# Side-chain choices for a minibinder against a Sphingomonadaceae heme-binding protein

The target was a heme-binding protein from Sphingomonadaceae. Its site combined a hydrophobic helix near the N-terminus, a proline-rich stretch near the C-terminus, and an aromatic patch flanked by arginines.

Target sequence: MADGASQRAWLIGGGVAGAAVAGVAAWWFTRTETPAYSLVLKDGAIEVRAYGTLPVAEAVHDGERDAALGKGFRALADYIFARSRGGEKIAMTAPVIADRAGDGWRTRFVLPAQYLDLAPPAPATDAVRTMTLAPRRVAAIRFAGRADDALLAEREAVLREWLSGYGLKPTGPAEYAFYNAPLMPGPLRRSEVLLPVSSIY

Starting 79-residue minibinder: QKLILTDEEYVEIFTIIVKGIAENGYDPYYIMFDWSEENGSLDSPEDAEDFIELLYDEGNISEEAYEELMEVLEKIRKR

Predicted complex (target, then binder):
Amino acid sequence: MADGASQRAWLIGGGVAGAAVAGVAAWWFTRTETPAYSLVLKDGAIEVRAYGTLPVAEAVHDGERDAALGKGFRALADYIFARSRGGEKIAMTAPVIADRAGDGWRTRFVLPAQYLDLAPPAPATDAVRTMTLAPRRVAAIRFAGRADDALLAEREAVLREWLSGYGLKPTGPAEYAFYNAPLMPGPLRRSEVLLPVSSIY
Amino acid sequence: QKLILTDEEYVEIFTIIVKGIAENGYDPYYIMFDWSEENGSLDSPEDAEDFIELLYDEGNISEEAYEELMEVLEKIRKR
Repeated sequence: MADGASQRAWLIGGGVAGAAVAGVAAWWFTRTETPAYSLVLKDGAIEVRAYGTLPVAEAVHDGERDAALGKGFRALADYIFARSRGGEKIAMTAPVIADRAGDGWRTRFVLPAQYLDLAPPAPATDAVRTMTLAPRRVAAIRFAGRADDALLAEREAVLREWLSGYGLKPTGPAEYAFYNAPLMPGPLRRSEVLLPVSSIY
Repeated sequence: QKLILTDEEYVEIFTIIVKGIAENGYDPYYIMFDWSEENGSLDSPEDAEDFIELLYDEGNISEEAYEELMEVLEKIRKR
């Protein structure tokens, strides 16, 4: 019978802890649905992607980014977990997308792809809206760690400089994508800055 | 004094919790969200133990996962 040497080594040493972290990230990514896209170009942490139509739920809140996104996440979580509306729960996907909406912030959950063909449940309140997003091309820069305003701005600057070097121009403001579960530790956190670009390559 | 988990310790505990909940047939997103809504955290061994005890008492993780987590916490408390 095979012994548990690899399991014991995993529990014993710090070198095995590094492999365990990589395994958790892979496990988490494969279990959480993400929107499909066609890869147009990849350069390290930067990708240009073609997204099709995406079903989304969104909420908009005034105030500073972190506070507004917290309120948005709460409203959207209430919606997908069917707490106020009842009925069937909707699976959580990644990422959660944030962008400016007037003086406030818009939070979006991408709904599972089945909701391209199936009307999503009606929200219980006007705090949440459901809709579809039109197909688009997006440049994305992926990075690790806890995303604060300074890190987001720095990553955005890198992405904008990269686009300029490729002769690509943004067609709209930056959006921020967060691939994190509640309580997810910093080393496992993944975020992106997104810049919409024209379909001209 | 309240000892803070290192990033490596936090990641290890988080990993076992998430896998344990999922393997026991529950939704880790929902359960983790509920804990955070009640101002729960995983920042210290005490906070983590509180969550682990709740998970076990509610049947969200197996006895095997519970024992693994408690062994990890014991090692942390000895550092």

All structures here were computed, and the effect of each replacement was inferred from those predictions, not measured.

Initially, binder helix 1 laid Y10, V11 and F14 against the target's L183–L188 segment, with T15, V18 and A22 along the hydrophobic helix. On binder helix 2, Y29 and F33 covered target F81 and P182, while D34 and E37 formed salt bridges with target R83 and R74, respectively. Each mutant was made from, and compared with, the best design so far, called the incumbent.

## Where helices 1 and 2 meet the target

E8S+Y10F+A22Q was predicted to impair binding. Binder Y10 had hydrogen-bonded to the backbone of target L183, which a phenylalanine side chain cannot do. Binder A22 had touched target W27, and E8 had no steady partner. The mutant could not be placed reliably, leaving the cause unclear.

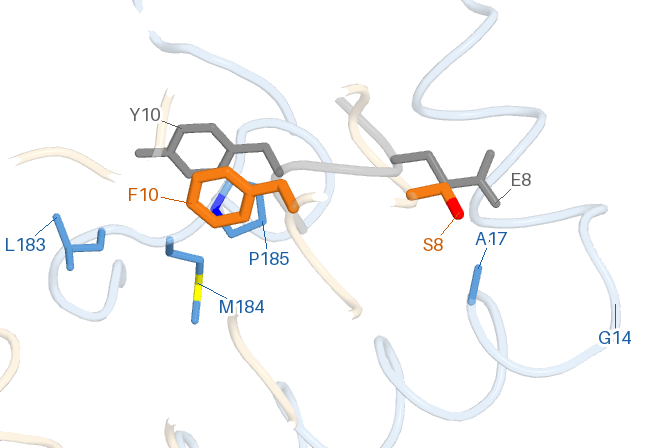
Y10F and E8S near target L183, M184 and P185, with old side chains gray, new ones orange and target residues blue. Only one of the repeated predictions is pictured each time, with dashes for its possible hydrogen bonds; some don't hold up in repeat predictions, and the text doesn't count them.

Y29M+F33E left predicted binding about unchanged, so the starting design stayed. Methionine kept target W28 and A181 but gave up F81, M92 and P182. Glutamate retained most of the phenylalanine's neighbours, and binder Y30 and E37 gained polar contacts with target R83 as D34 lost its salt bridge. These changes may have cancelled out.

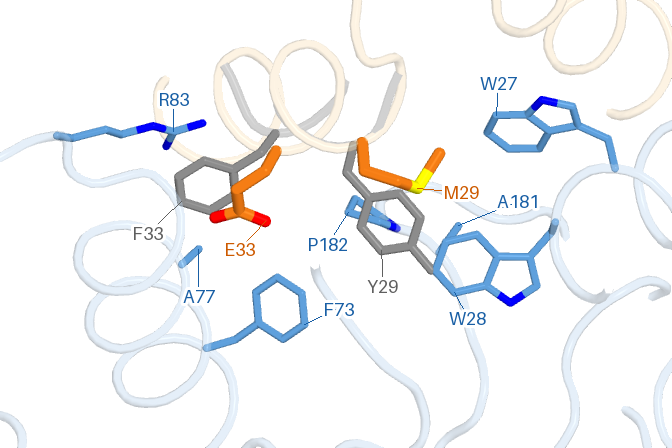
F33E and Y29M with target W28, F73, A77, R83, A181 and P182.

V18W gave a predicted gain and became the incumbent. On helix 1, valine had reached target W27 and W28; tryptophan kept both and added V24 and A181. The broad indole probably filled space between the hydrophobic helix and the proline-rich stretch.

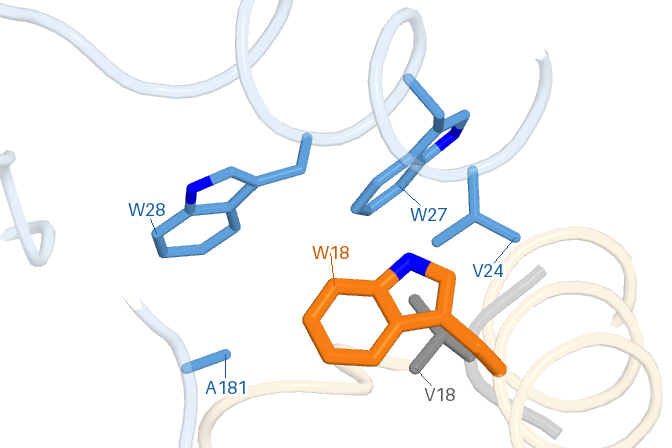
V18W among target V24, W27, W28 and A181.

K19R+Y29A+S36E brought a predicted loss. Binder Y29 had spanned target W28, F73, F81, M92, A181 and P182, whereas alanine reached only W28. Binder E36 still met target L183, and R19 lost a glancing contact with target V24. Lost packing at position 29 was the likeliest cause, though it was not isolated.

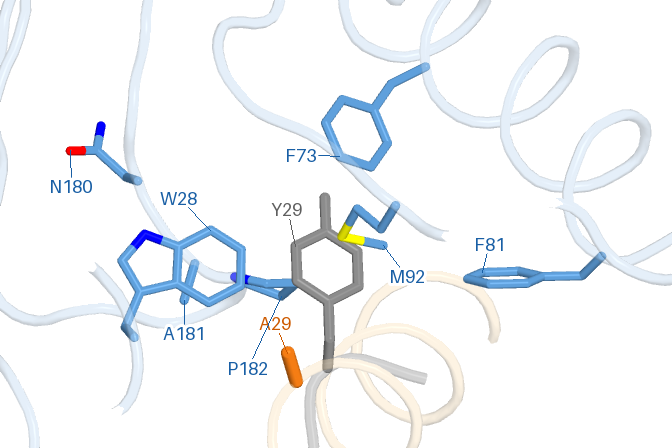
Y29A with target W28, F73, F81, M92, A181 and P182.

For W18F+Y30W+D34Y, the predicted loss was large, and no dependable binding geometry emerged. The replacements shrank the ring beside target W28, enlarged the one against F81, and removed the charge paired with R83. Any of these could have contributed.

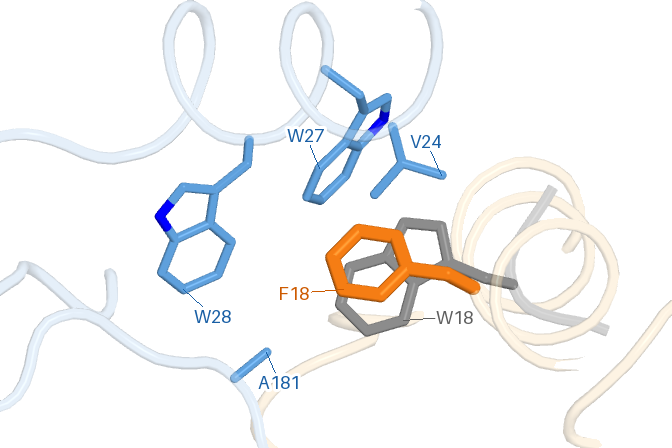
W18F beside target V24, W27, W28 and A181.

## Along the hydrophobic helix and around target P182

T15L+Y30R was predicted to improve binding, and both replacements were kept. On helix 1, position 15 traded target A20 for V21 while retaining V24, and leucine plausibly suited this nonpolar surface better than threonine. Binder R30 still lay against target F81 but approached the positive R83 and K89, so charge offered no obvious explanation.

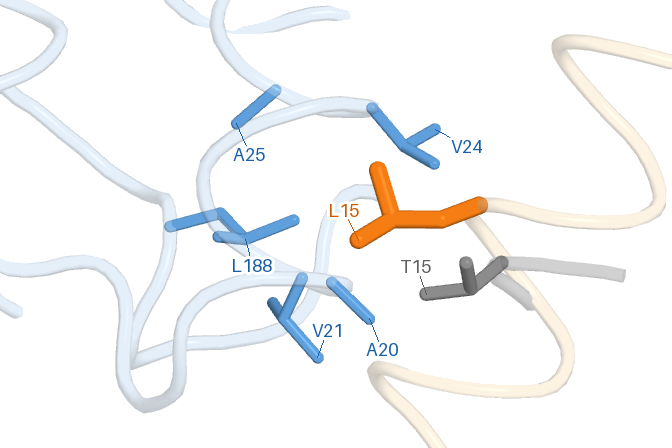
T15L near target A20, V21, V24, A25 and L188.

I16L+Y29W+S36K produced a predicted gain and took over as incumbent. Binder L16 reached target V21, where isoleucine had made no steady contact. Binder W29 hydrogen-bonded to target T32 and nestled against M92, N180, A181 and P182, while binder K36 added target P182 to L183. The binder also shifted, bringing its L15 and W18 onto target F29. Fuller packing may have helped, but no single replacement could be credited.

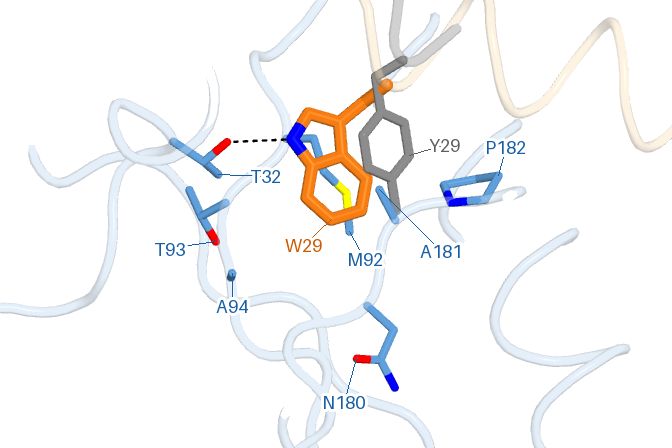
Y29W with target T32, M92, N180, A181 and P182.

## Helices 3 and 4, behind the interface

K75R made no appreciable difference to predicted binding and was not kept. This helix 4 position stayed positive, and neither side chain steadily touched the target.

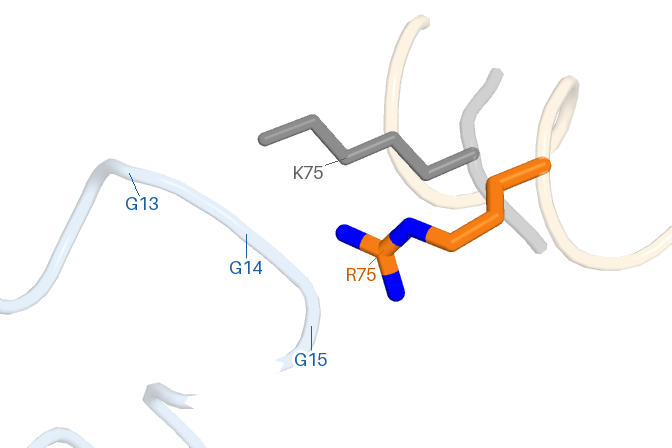
K75R with target G13, G14 and G15.

With I52V+K75R, predicted binding again held level, and the incumbent stayed. Position 52 on helix 3 had no steady target contact before or after, so losing a methyl group there apparently mattered little.

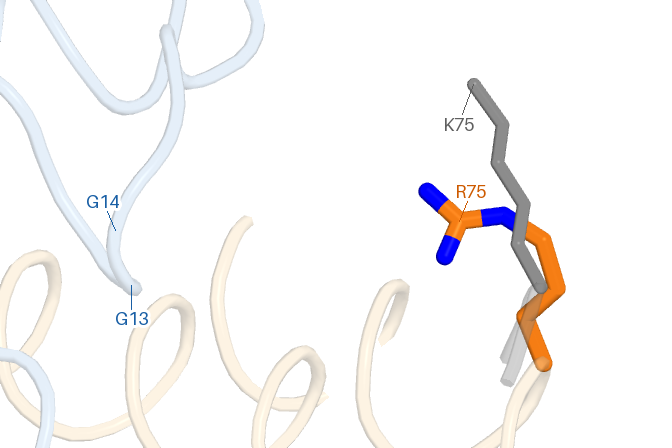
K75R with target G13 and G14.

## Helix 1 and the proline-rich stretch

F14T+E68D was predicted to impair binding severely. Binder F14 had rested on target L183, M184, P185 and L188; threonine merely grazed L183 and P185, and the binder moved. Position 68 on helix 4 had no steady partner either way, pointing to the missing ring as the probable cause.

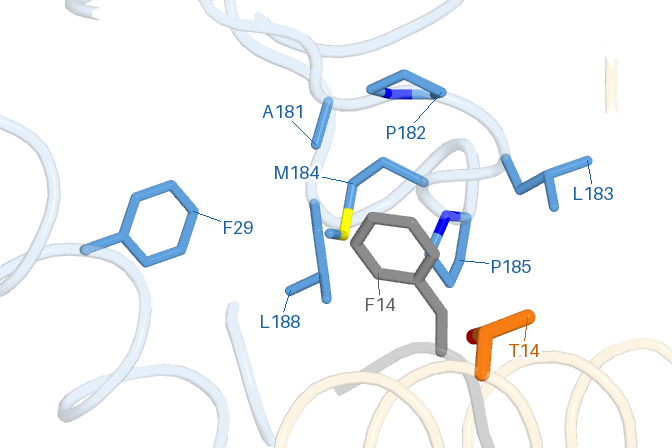
F14T against target L183, M184, P185 and L188.

L15F+R30Y+E68K also caused a large predicted loss. Binder L15 had sat among target A25, F29 and L188, but phenylalanine met V24 and W27 in a shifted complex, where binder F14 lost target L188. Binder Y30 lay on target F81 and R83, and K68 remained unengaged. The ring at position 15 may have been too bulky for leucine's niche.

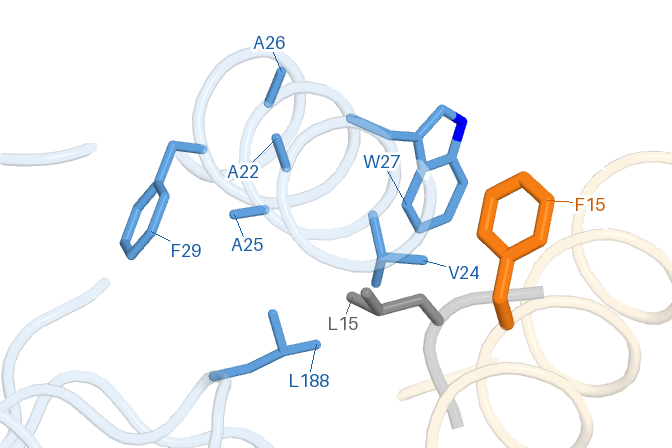
L15F with target V24, A25, W27, F29 and L188.

Y10S+Y26N+A65V yielded a predicted gain and was carried forward. Serine kept target P185 but lost the hydrogen bond to L183, and neither loop position 26 nor helix 4 position 65 steadily touched the target. The binder resettled, leaving target F29 while placing its D7 on target P187 and its M32 and L42 on target L183. A smaller residue at position 10 may have allowed this seating, although the contacts did not establish that.

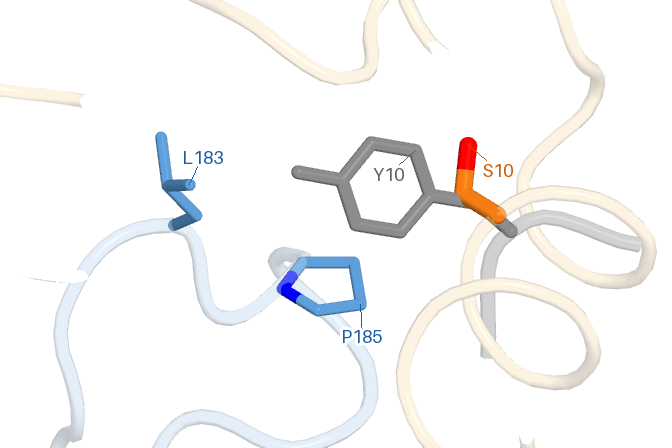
Y10S beside target L183 and P185.

## The arginine rim and the surface around target L183

E23D+E37Y was predicted to impair binding. On helix 2, tyrosine exchanged the salt bridge to target R74 for packing on G70 and F73, and the binder shifted. Position 23 had no steady contact in either form, suggesting that the charge pair was worth more than the new packing.

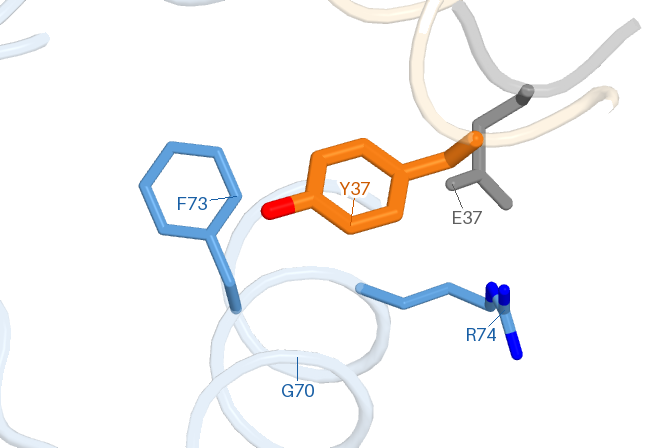
E37Y near target G70, F73 and R74.

D7E+V11N+F14Y led to a steep predicted loss. Binder E7 still touched target P187, and Y14 kept the phenylalanine's partners while adding a hydrogen bond to the backbone of target P182. Binder N11 lost target P185. The contacts explained little, but burying polar groups against a greasy surface may have cost more than the new bond repaid.

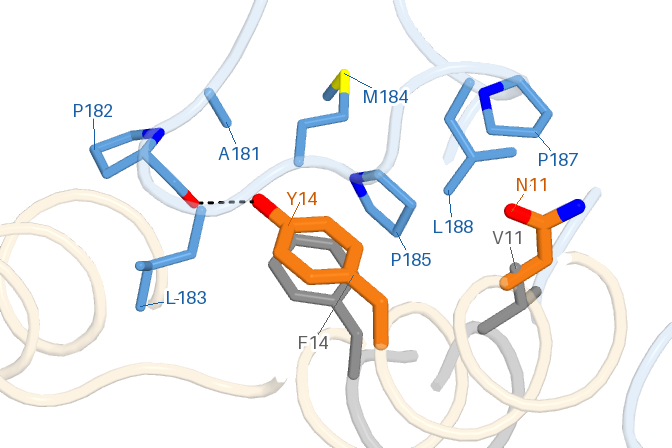
F14Y and V11N with target P182, L183, M184, P185, P187 and L188.

K19R+D34Q+K36F came out as a predicted loss. Glutamine dropped the salt bridge to target R83, and binder E37 switched from target R74 to R83. Binder F36 touched target P182 as well as L183, while position 19 stayed unengaged. The disturbed charge pairing possibly outweighed the added packing.

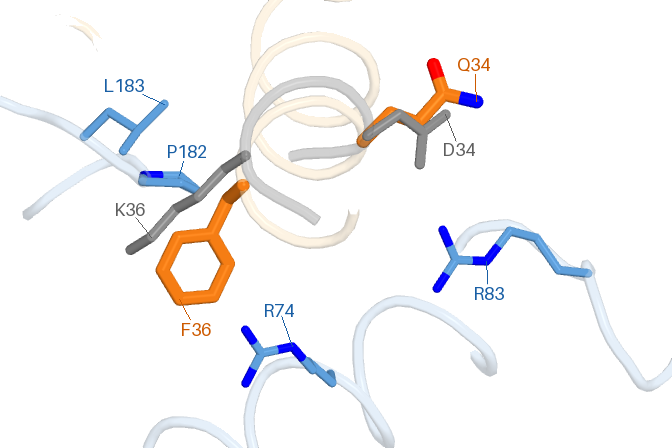
K36F and D34Q with target R74, R83, P182 and L183.

F14V+K19E was predicted to impair binding greatly. Valine held target M184 and P185 but no longer reached L183 or L188. Binder E19 brushed target G4, Q7 and R8, and binder E23 paired with R8. These contacts apparently could not make up for the smaller side chain at position 14.

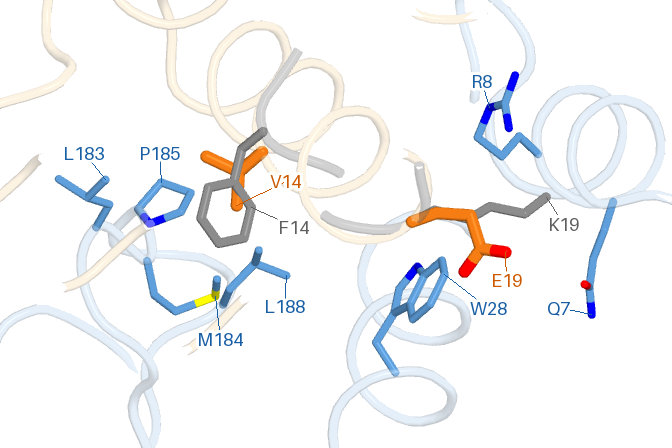
F14V and K19E with target Q7, R8, L183, M184, P185 and L188.

## The whole interface

The best design carried Y10S+T15L+I16L+V18W+Y26N+Y29W+Y30R+S36K+A65V. It showed a large predicted gain over the start, with a confidently modelled interface.

Final sequence: QKLILTDEESVEIFLLIWKGIAENGNDPWRIMFDWKEENGSLDSPEDAEDFIELLYDEGNISEEVYEELMEVLEKIRKR

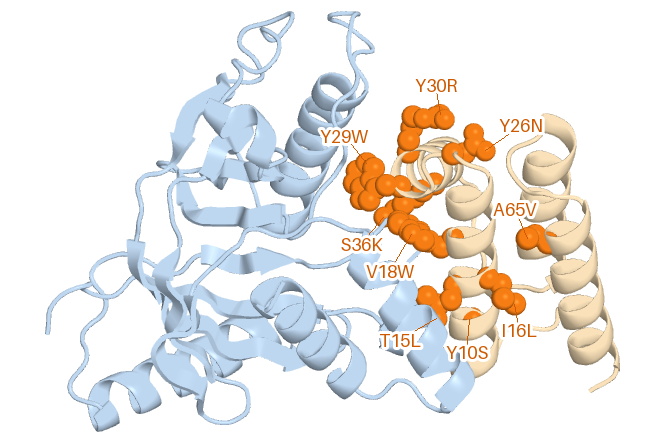
The final complex, with the target pale blue, the binder pale orange and side chains that differ from the start as orange spheres.

The predictions favored a hydrophobic binder face edged with acids. On helix 1, that meant V11 and F14 against the target's L183–L188 segment, leucine at 15 against target V24, A25 and L188, and tryptophan at 18 bridging target W28 and A181. Only V18W had its predicted gain isolated. A small serine sufficed at position 10.

On helix 2, they favored a large aromatic at 29 against target M92, A181 and P182, with binder M32, W35, K36 and the loop residue L42 gathered around target L183. Binder F33 covered target F73 and A77, though glutamate was tolerated there alongside Y29M. Acids at 34 and 37 matched target R83 and R74.

The predictions disfavored mutants that shrank or hydroxylated binder F14, made position 11 polar, put phenylalanine at 15 or 18, cut position 29 to alanine, or removed either acid. Each of those replacements came with others, so the individual warnings remain inferences, best supported at F14.